The target is a bacterial acylphosphatase, a small enzyme that hydrolyzes acyl phosphates. The site on it is a mostly helical surface that mixes charged and hydrophobic side chains, and the binder is a nanobody.

Target sequence: MAKTAFKGYLSGLVQGVGMRYSVSQVAKEIGVSGGYVRNLRDGRVEVYIEGDEERVEELKRILESNEVGTGQIEEVEGEWLEPQENLTEFEIRK

Starting nanobody: QVQLVETGGGLVQPGGSLRLSCTASGFTVEDKIMTWYRQAPGKQRELVAVIFRVGGLTNYTDSVRGRFTISRDNTKNMVYLQMNSLKPEDTAVYYCNVFRGDSWGQGTQVTVSS

In silico complex, binder last:
């Protein structure tokens, strides 16, 4: 399977609502190779996802459709990348 | 109204097989990410398998990978869990649900014992 990465920025009701934890659980359930999620000072949540293209696309789509199960994601902005970090886990970063 | 009915559980010897069925009403399984969970006595409910909407993409918890297969029949609006090479550790009540769903069925008991 081709490997890819996606770095996205979540806007909406996304901080203080358990979003980082919920995204990390979804990422594990989908089976992406790794990534991270962290709060930004501007009120957005940054997410970085590495893995098989189909699985990364599925996580991206779950974010875009607001299917994480907590908060309210109103917009996802981001870009596709070559894998940069070779992460083997999905981490919550501060 | 979302309803989920799990069937197909039973008592089986180690190494045996069972096929669980999940009948869904109130929504179309083809349009949803569908999951199987299990809960053993005294343990937290854990994800067993997931089937995604696109391409039949699936994932499994490590302890069942290679032994269990999730599938669906969109014409019958059903989801299945084929369980092969069963072990005593697979003993649990099994539940299906929509991904992040909050409507639970009664589950179906699977007991693996000699």
């Amino acid at each position: 399977m081709a490997k890819t990465a996606f770095k996205g920025y979540l806007s909406g009701l996304v901080q203080g609502v358990g979003m980082r934890y919920s995204v990390s659980q979804v990422a594990k359930e989908i089976g992406v190779s790794g990534g991270y999620v962290r709060n930004l000072r501007d009120g957005r949540v940054e997410v970085y996802i590495e893995g098989d293209e189909e699985r990364v696309e599925e996580l991206k789509r779950i974010l875009e459709s607001n299917e994480v199960g907590t908060g309210q994601i109103e917009e996802v902005e981001g870009e596709w990348l070559e894998p940069q970090e070779n992460l083997t886990e999905f981490e919550i970063r501060k | 109204q979302v309803q989920l009915v799990e069937t197909g559980g039973g008592l089986v010897q180690p190494g045996g097989s069972l096929r669980l069925s999940c009948t869904a009403s109130g929504f179309t399984v083809e349009d949803k990410i569908m999951t199987w969970y299990r809960q053993a006595p005294g343990k937290q409910r854990e994800l067993v398998a997931v089937i995604f909407r696109v391409g039949g993409l699936t994932n499994y918890t490590d302890s069942v990978r290679g032994r269990f297969t999730i599938s669906r029949d969109n014409t019958k609006n059903m989801v299945y869990l084929q369980m092969n090479s069963l072990k005593p550790e697979d003993t649990a009540v099994y539940y299906c649900n929509v991904f992040r769903g909050d409507s639970w069925g009664q589950g179906t008991q699977v007991t693996v014992s000699s």

Residues are numbered sequentially along each chain, not by an antibody scheme. The site includes the target's hydrophobic Val26, Ile30, Ile62 and Val68, acidic Glu29, Glu54, Glu57, Glu58 and Glu67, and basic Lys28, Arg55 and Arg61. Each trial mutates the parent, meaning the best nanobody so far. Every structure and every change in binding described here is a prediction, not a measurement.

Trial 1. What happens with glycine in place of Arg53 and serine in place of Val54 in CDR2, plus leucine in place of Arg100 in CDR3?

Result: The combination is strongly disfavored by the calculation. In the parent, Arg53 forms salt bridges with target Glu58 and Glu67, Arg100 forms one with target Glu29, and Val54 has no steady partner. The variant cannot be placed reliably. Lost charge pairing is a plausible cause, though the mutations are not separated.

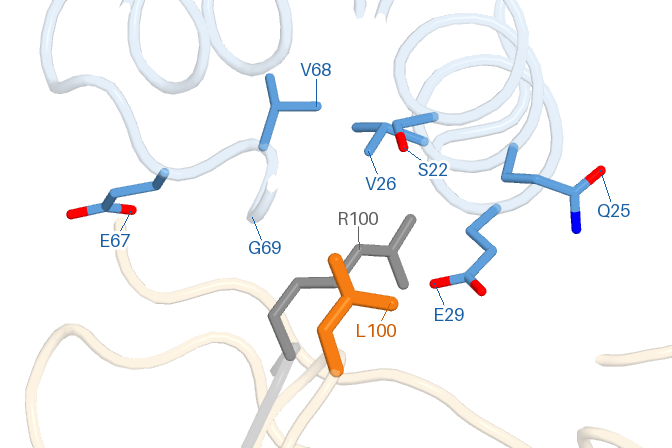
Leucine (orange) in place of Arg100 (gray), with target residues in blue, including Glu29 and Val68. These views use one predicted model apiece and draw its polar contacts as dashes; the text goes by what most predictions agree on, which may be fewer bonds.

Trial 2. What does tyrosine in place of Arg100 do on its own?

Result: The predicted effect is strongly negative. Arg100 both pairs with target Glu29 and hydrogen-bonds to the backbone of target Val68. No dependable complex emerges with tyrosine, which can donate a hydrogen bond but has no positive charge to offer the glutamate.

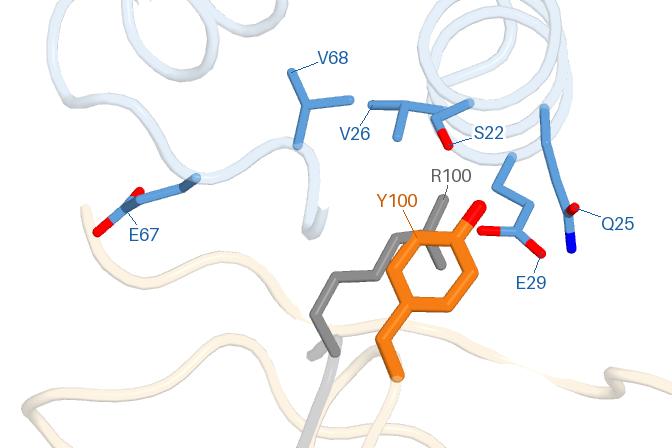
Tyrosine in place of Arg100, near target Glu29, Glu67 and Val68.

Trial 3. How does phenylalanine in place of Leu57, in CDR2, fare?

Result: It is computed to be unfavorable. Leu57 rests against target Glu54 and Arg55, whereas the variant's position is uncertain. The larger, rigid ring may be hard to fit against this helix.

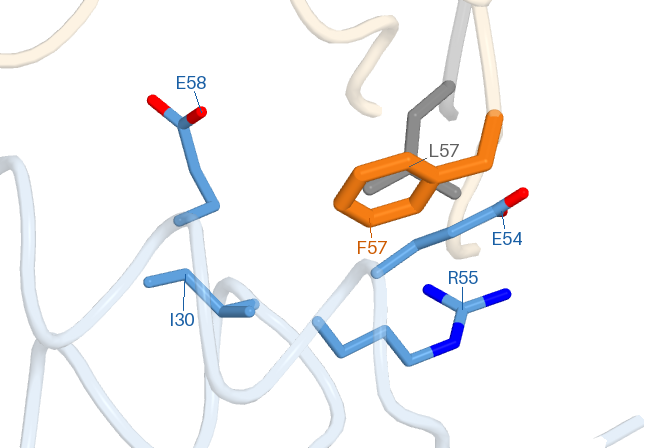
Phenylalanine in place of Leu57, beside target Glu54 and Arg55.

Trial 4. What follows from valine in place of Ile33 in CDR1, with leucine in place of Phe99 and valine in place of Arg100 in CDR3?

Result: The set is predicted to be highly deleterious. The parent's Ile33 touches target Ile62, and its Phe99 touches target Val26. The new contacts cannot be read with confidence, but both hydrophobic side chains shrink and the charge facing target Glu29 disappears. Any of these could contribute.

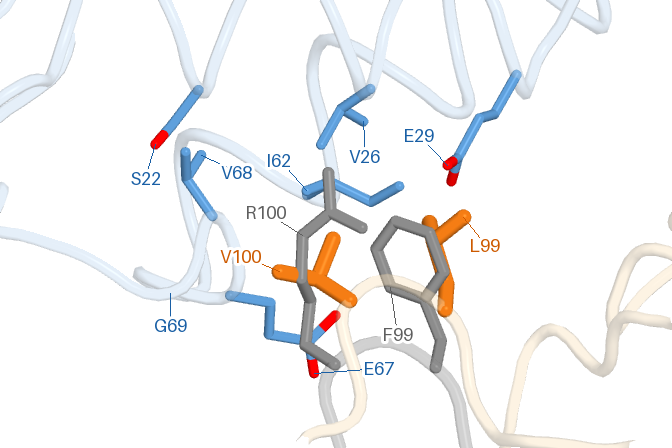
Valine in place of Arg100 and leucine in place of Phe99, with target Val26, Glu29 and Ile62.

Trial 5. What is the effect of glycine in place of Leu57?

Result: The calculation favors it, and this variant becomes the parent. Where leucine lies against target Glu54 and Arg55, glycine only grazes Glu54. Contacts appear elsewhere, however: binder Ile33 reaches target Glu58, and binder Phe52 reaches target Arg55. Removing the side chain, or freeing the backbone, may let these neighbors settle closer.

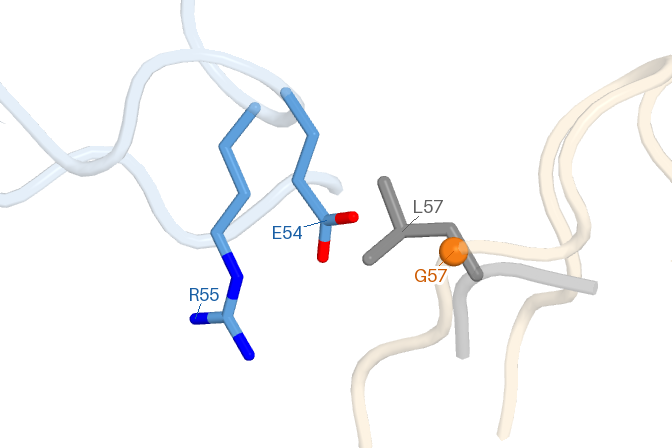
Glycine in place of Leu57, beside target Glu54 and Arg55.

Trial 6. What about glycine in place of Phe52 and histidine in place of Thr58, both in CDR2, with leucine in place of Arg100?

Result: Together they are computed to be very unfavorable. Phe52 lies against target Ile30, Arg55 and Glu58, and Thr58 makes a backbone hydrogen bond to that arginine. The variant has no trustworthy placement. Stripping away the ring and the charge of Arg100 is probably costly, but each mutation's share is unknown.

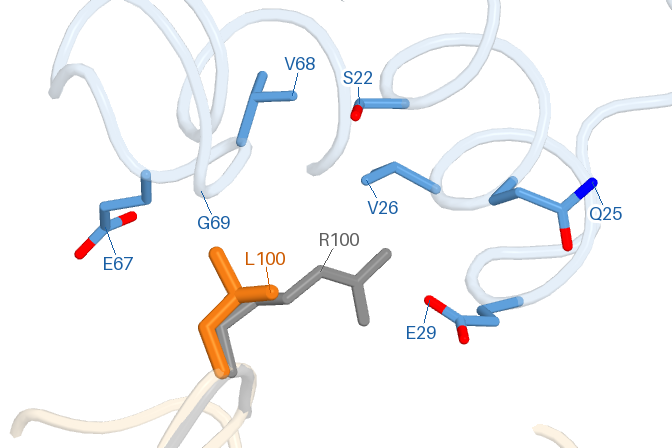
Leucine in place of Arg100, overlaid on the parent's pose near target Glu29 and Val68.

Trial 7. How does histidine in place of Phe99 compare with the parent?

Result: It is strongly disfavored by the calculation. In this parent, Phe99 contacts target Val26, Glu29 and Ile62. Histidine yields no clear arrangement. It keeps a flat ring, but a smaller and more polar one, which probably suits the valine and isoleucine less well.

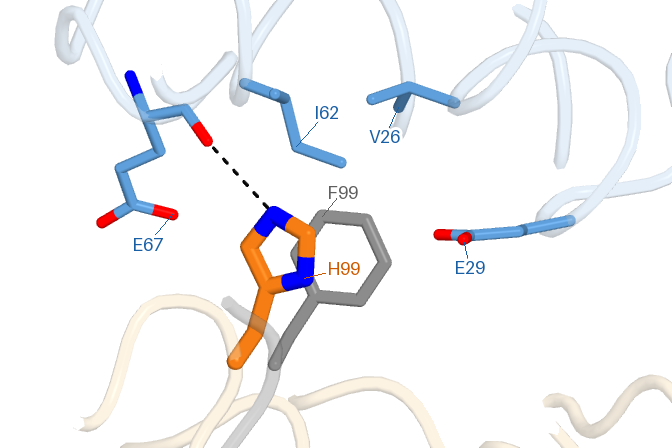
Histidine in place of Phe99, among target Val26, Glu29 and Ile62.

Trial 8. And leucine in place of Phe99?

Result: The predicted effect is again large and negative. Leucine is hydrophobic, yet the model cannot settle on a complex. Taken with histidine, this suggests that the patch around target Val26 needs phenylalanine's size and shape as well as its nonpolar character.

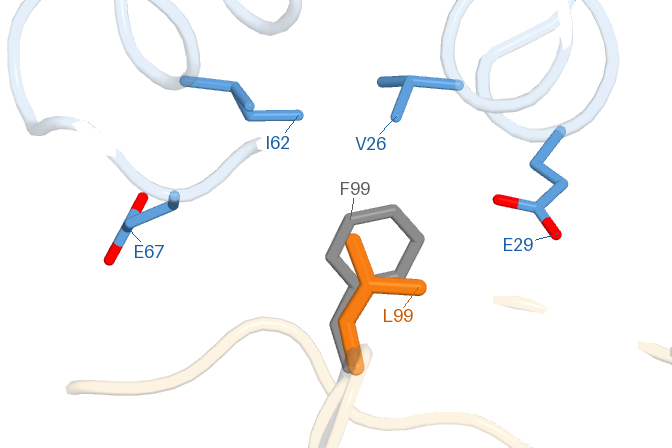
Leucine in place of Phe99, superimposed on the parent's pose with target Val26 and Ile62.

Trial 9. What does tyrosine in place of Arg53 do?

Result: It is predicted to be severely deleterious. Arg53 lies along target Glu58 and Arg61 and forms salt bridges with target Glu58 and Glu67. Tyrosine's contacts are unresolved, but a neutral ring cannot make those bridges, which seem to outweigh any repulsion from Arg61.

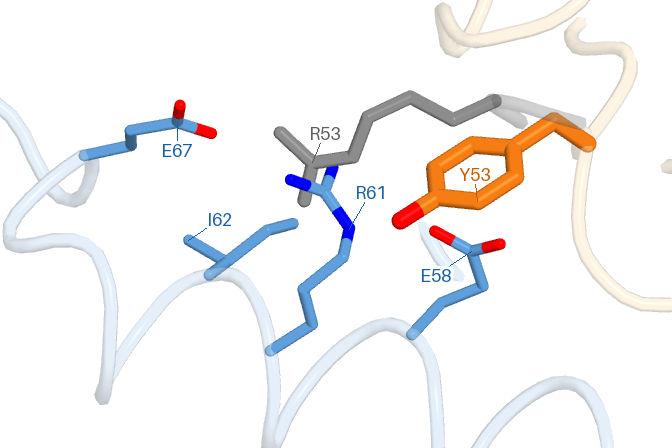
Tyrosine in place of Arg53, with target Glu58, Arg61 and Glu67.

Trial 10. What about lysine in place of Arg53?

Result: This too is computed to be very unfavorable. The charge is retained, yet no reliable binding geometry is found. Arginine's broad guanidinium group can probably span target Glu58 and Glu67 in a way that lysine's single amino group cannot.

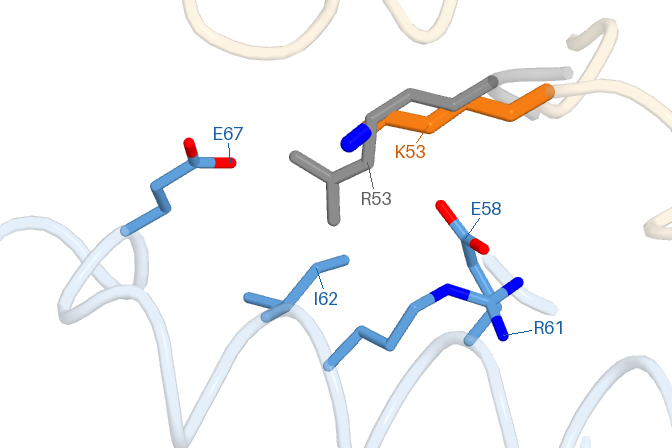
Lysine in place of Arg53, with target Glu58, Arg61 and Glu67.

Trial 11. How does the design respond to tyrosine in place of Ile33?

Result: The calculation heavily disfavors it. Ile33 fits against target Glu58 and Ile62, and with tyrosine the docking becomes uncertain. A long ring with a polar tip may not fit the space that isoleucine occupies.

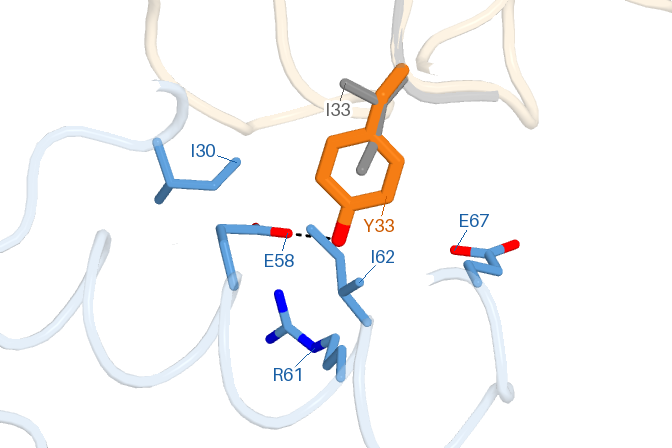
Tyrosine in place of Ile33, near target Ile30, Glu58 and Ile62.

Trial 12. What happens with serine in place of Arg100?

Result: A large negative effect is predicted. The variant has no well-defined position, and serine is presumably too short to reach target Glu29 and the Val68 backbone as arginine does. Since tyrosine also fares poorly here, the missing guanidinium group is a likelier cause than size alone.

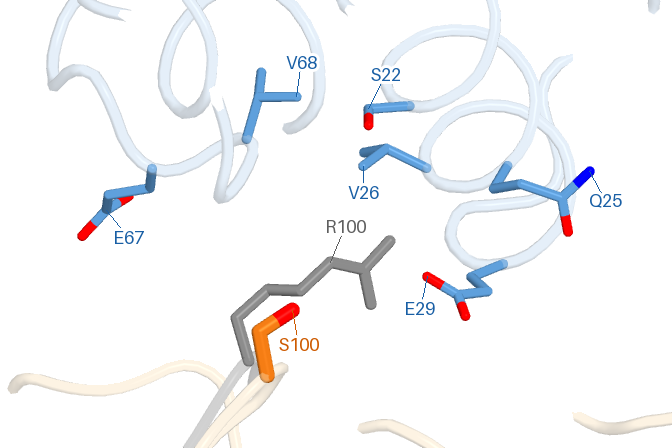
Serine in place of Arg100, overlaid on the parent's pose near target Glu29 and Val68.

Trial 13. What comes of glutamine in place of Asn59, in CDR2?

Result: The mutation is predicted to be highly deleterious. Asn59 hydrogen-bonds to the backbone of target Glu29 and touches target Ile30. Glutamine gives no credible complex, perhaps because its extra methylene carries the same amide out of register with a backbone that has little freedom to follow.

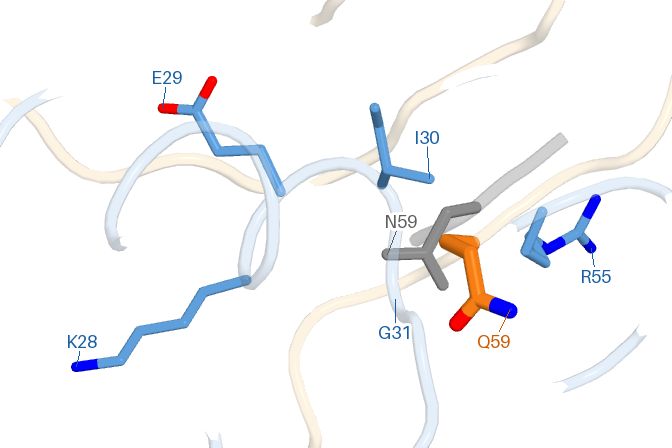
Glutamine in place of Asn59, beside target Lys28, Glu29 and Ile30.

Trial 14. What is the joint effect of isoleucine in place of Phe52, histidine in place of Gly57 and serine in place of Thr58?

Result: The predicted effect is positive, and all three mutations pass into the new parent. Ile52 keeps the contacts with target Ile30, Arg55 and Glu58, and Ser58 keeps the backbone hydrogen bond to Arg55. His57 leans on target Glu54 and hydrogen-bonds to it, where glycine hardly reaches. Elsewhere, binder Val54 gains contact with target Glu58, while binder Phe99 loses target Glu29. CDR2 may fit the helix more closely, but no single mutation can be credited.

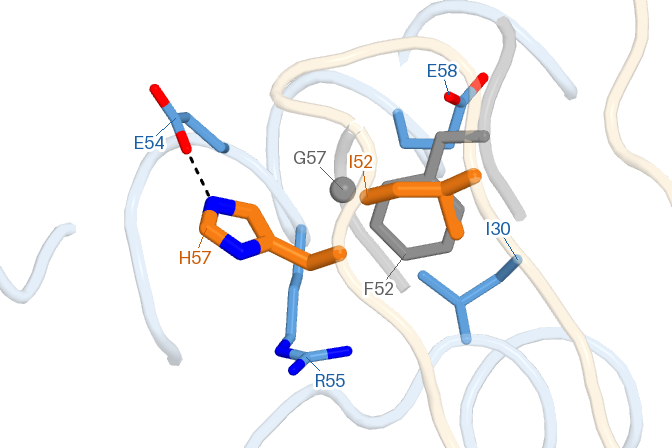
Isoleucine in place of Phe52 and histidine in place of Gly57, with target Ile30, Glu54, Arg55 and Glu58.

Trial 15. How does aspartate in place of Asn59 fare?

Result: It is strongly disfavored by the calculation. Asn59 now hydrogen-bonds to the backbone of target Lys28 as well as Glu29. The variant's placement is unreliable. Aspartate has nearly the same shape, but it lacks the amide donor and brings negative charge to an acidic surface, either of which could explain the loss.

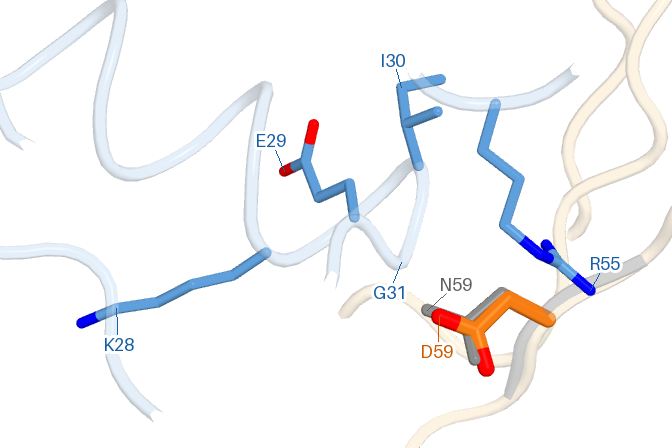
Aspartate in place of Asn59, superimposed on the parent's pose beside target Lys28, Glu29 and Ile30.

Trial 16. What about aspartate in place of Ser58, arginine in place of Asn59 and asparagine in place of Phe99?

Result: The trio is computed to be very unfavorable. In the parent, these positions supply hydrogen bonds to target Arg55, Lys28 and Glu29 and cover target Val26. No convincing interface takes their place. Positions 59 and 99 are each sensitive in earlier trials, so little can be concluded about Asp58.

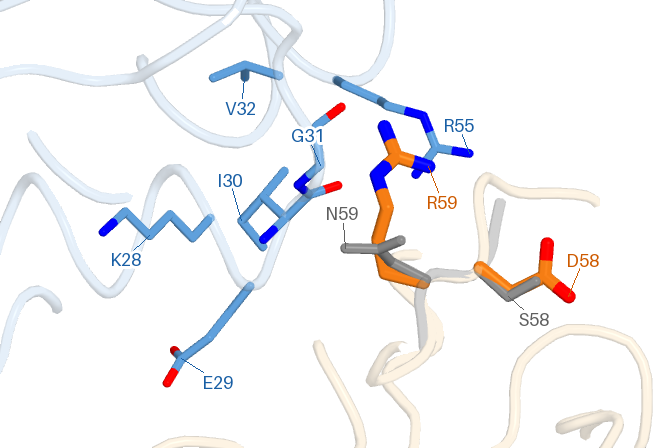
Arginine in place of Asn59 and aspartate in place of Ser58, overlaid on the parent's pose near target Glu29 and Arg55.

Trial 17. What does tyrosine in place of Ile52 do?

Result: Its predicted effect is sharply negative. Ile52 nestles among target Ile30, Arg55 and Glu58, while tyrosine leaves the complex ill defined. Phenylalanine fits here in earlier parents, so the difficulty may lie in the added hydroxyl or in the changed neighbors at binder positions 57 and 58.

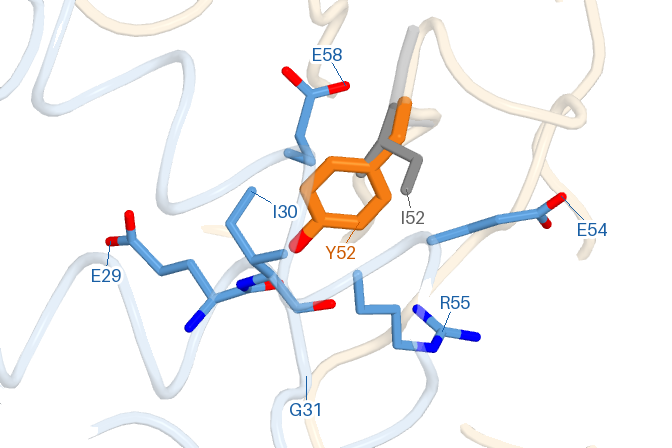
Tyrosine in place of Ile52, set on the parent's pose among target Ile30, Arg55 and Glu58.

Trial 18. What happens with proline in place of His57?

Result: The calculation disfavors it. Proline touches target Glu54 and Arg55 but lacks histidine's hydrogen bond. Binder Arg53 also loses a backbone hydrogen bond to target Glu58, and binder Val54 loses contact with target Glu54 and Glu57. Proline's constrained backbone may be shifting the rest of the loop.

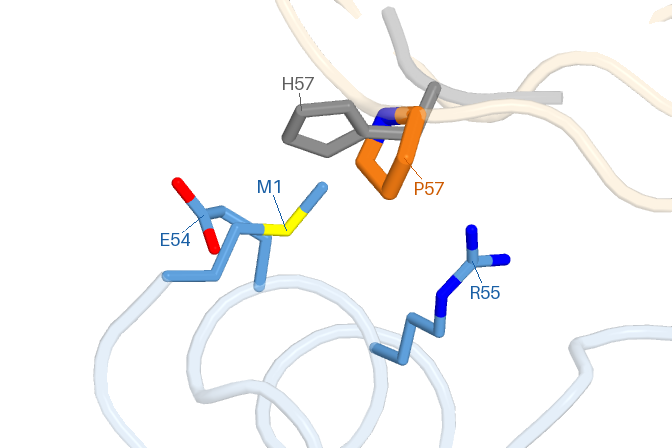
Proline in place of His57, beside target Glu54 and Arg55.

Trial 19. And leucine in place of His57?

Result: Leucine is predicted to be beneficial and is kept. It gives up the hydrogen bond to target Glu54 and lies against both Glu54 and Arg55, as proline does, but without the losses elsewhere. Glycine is preferred to leucine in trial 5, so the value of this side chain may depend on its neighbors, with the smaller Ile52 and Ser58 perhaps leaving it more room.

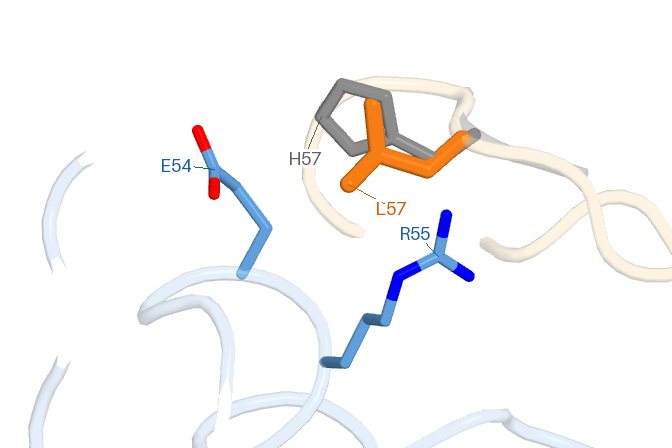
Leucine in place of His57, beside target Glu54 and Arg55.

The best design overall is the one from trial 19: QVQLVETGGGLVQPGGSLRLSCTASGFTVEDKIMTWYRQAPGKQRELVAVIIRVGGLSNYTDSVRGRFTISRDNTKNMVYLQMNSLKPEDTAVYYCNVFRGDSWGQGTQVTVSS

It is strongly favored over the start by the calculation, and its predicted interface is confident. With position 57 back at leucine, it differs only by isoleucine in place of Phe52 and serine in place of Thr58, neither of which is tested alone.

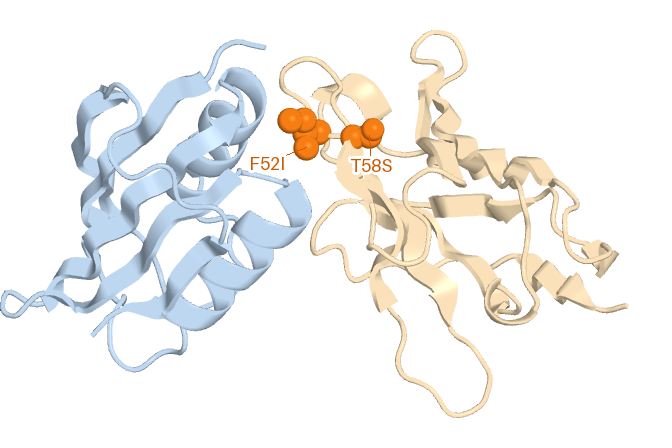
The whole final complex, with the target pale blue, the binder pale orange and side chains that differ from the start as orange spheres.

For this target, the predictions favor a binder that meets the glutamates with arginines: Arg53 for target Glu58 and Glu67, and Arg100 for target Glu29 and the Val68 backbone. They favor Phe99 over target Val26, Ile33 against target Ile62, and the short amide of Asn59 at the backbone of target Lys28 and Glu29. Along the helix bearing target Glu54, Arg55 and Glu58, they prefer the aliphatic set of Ile52, Val54 and Leu57, accompanied by Ser58 and its backbone hydrogen bond.

The predictions argue against neutral replacements for either arginine, tyrosine at 33 or 52, and proline at 57, as well as phenylalanine at 57 when Phe52 is present. Even conservative swaps are computed to be costly, including lysine at 53, glutamine or aspartate at 59, and leucine or histidine at 99. The predicted gains lie at positions 52, 57 and 58, which are best judged together.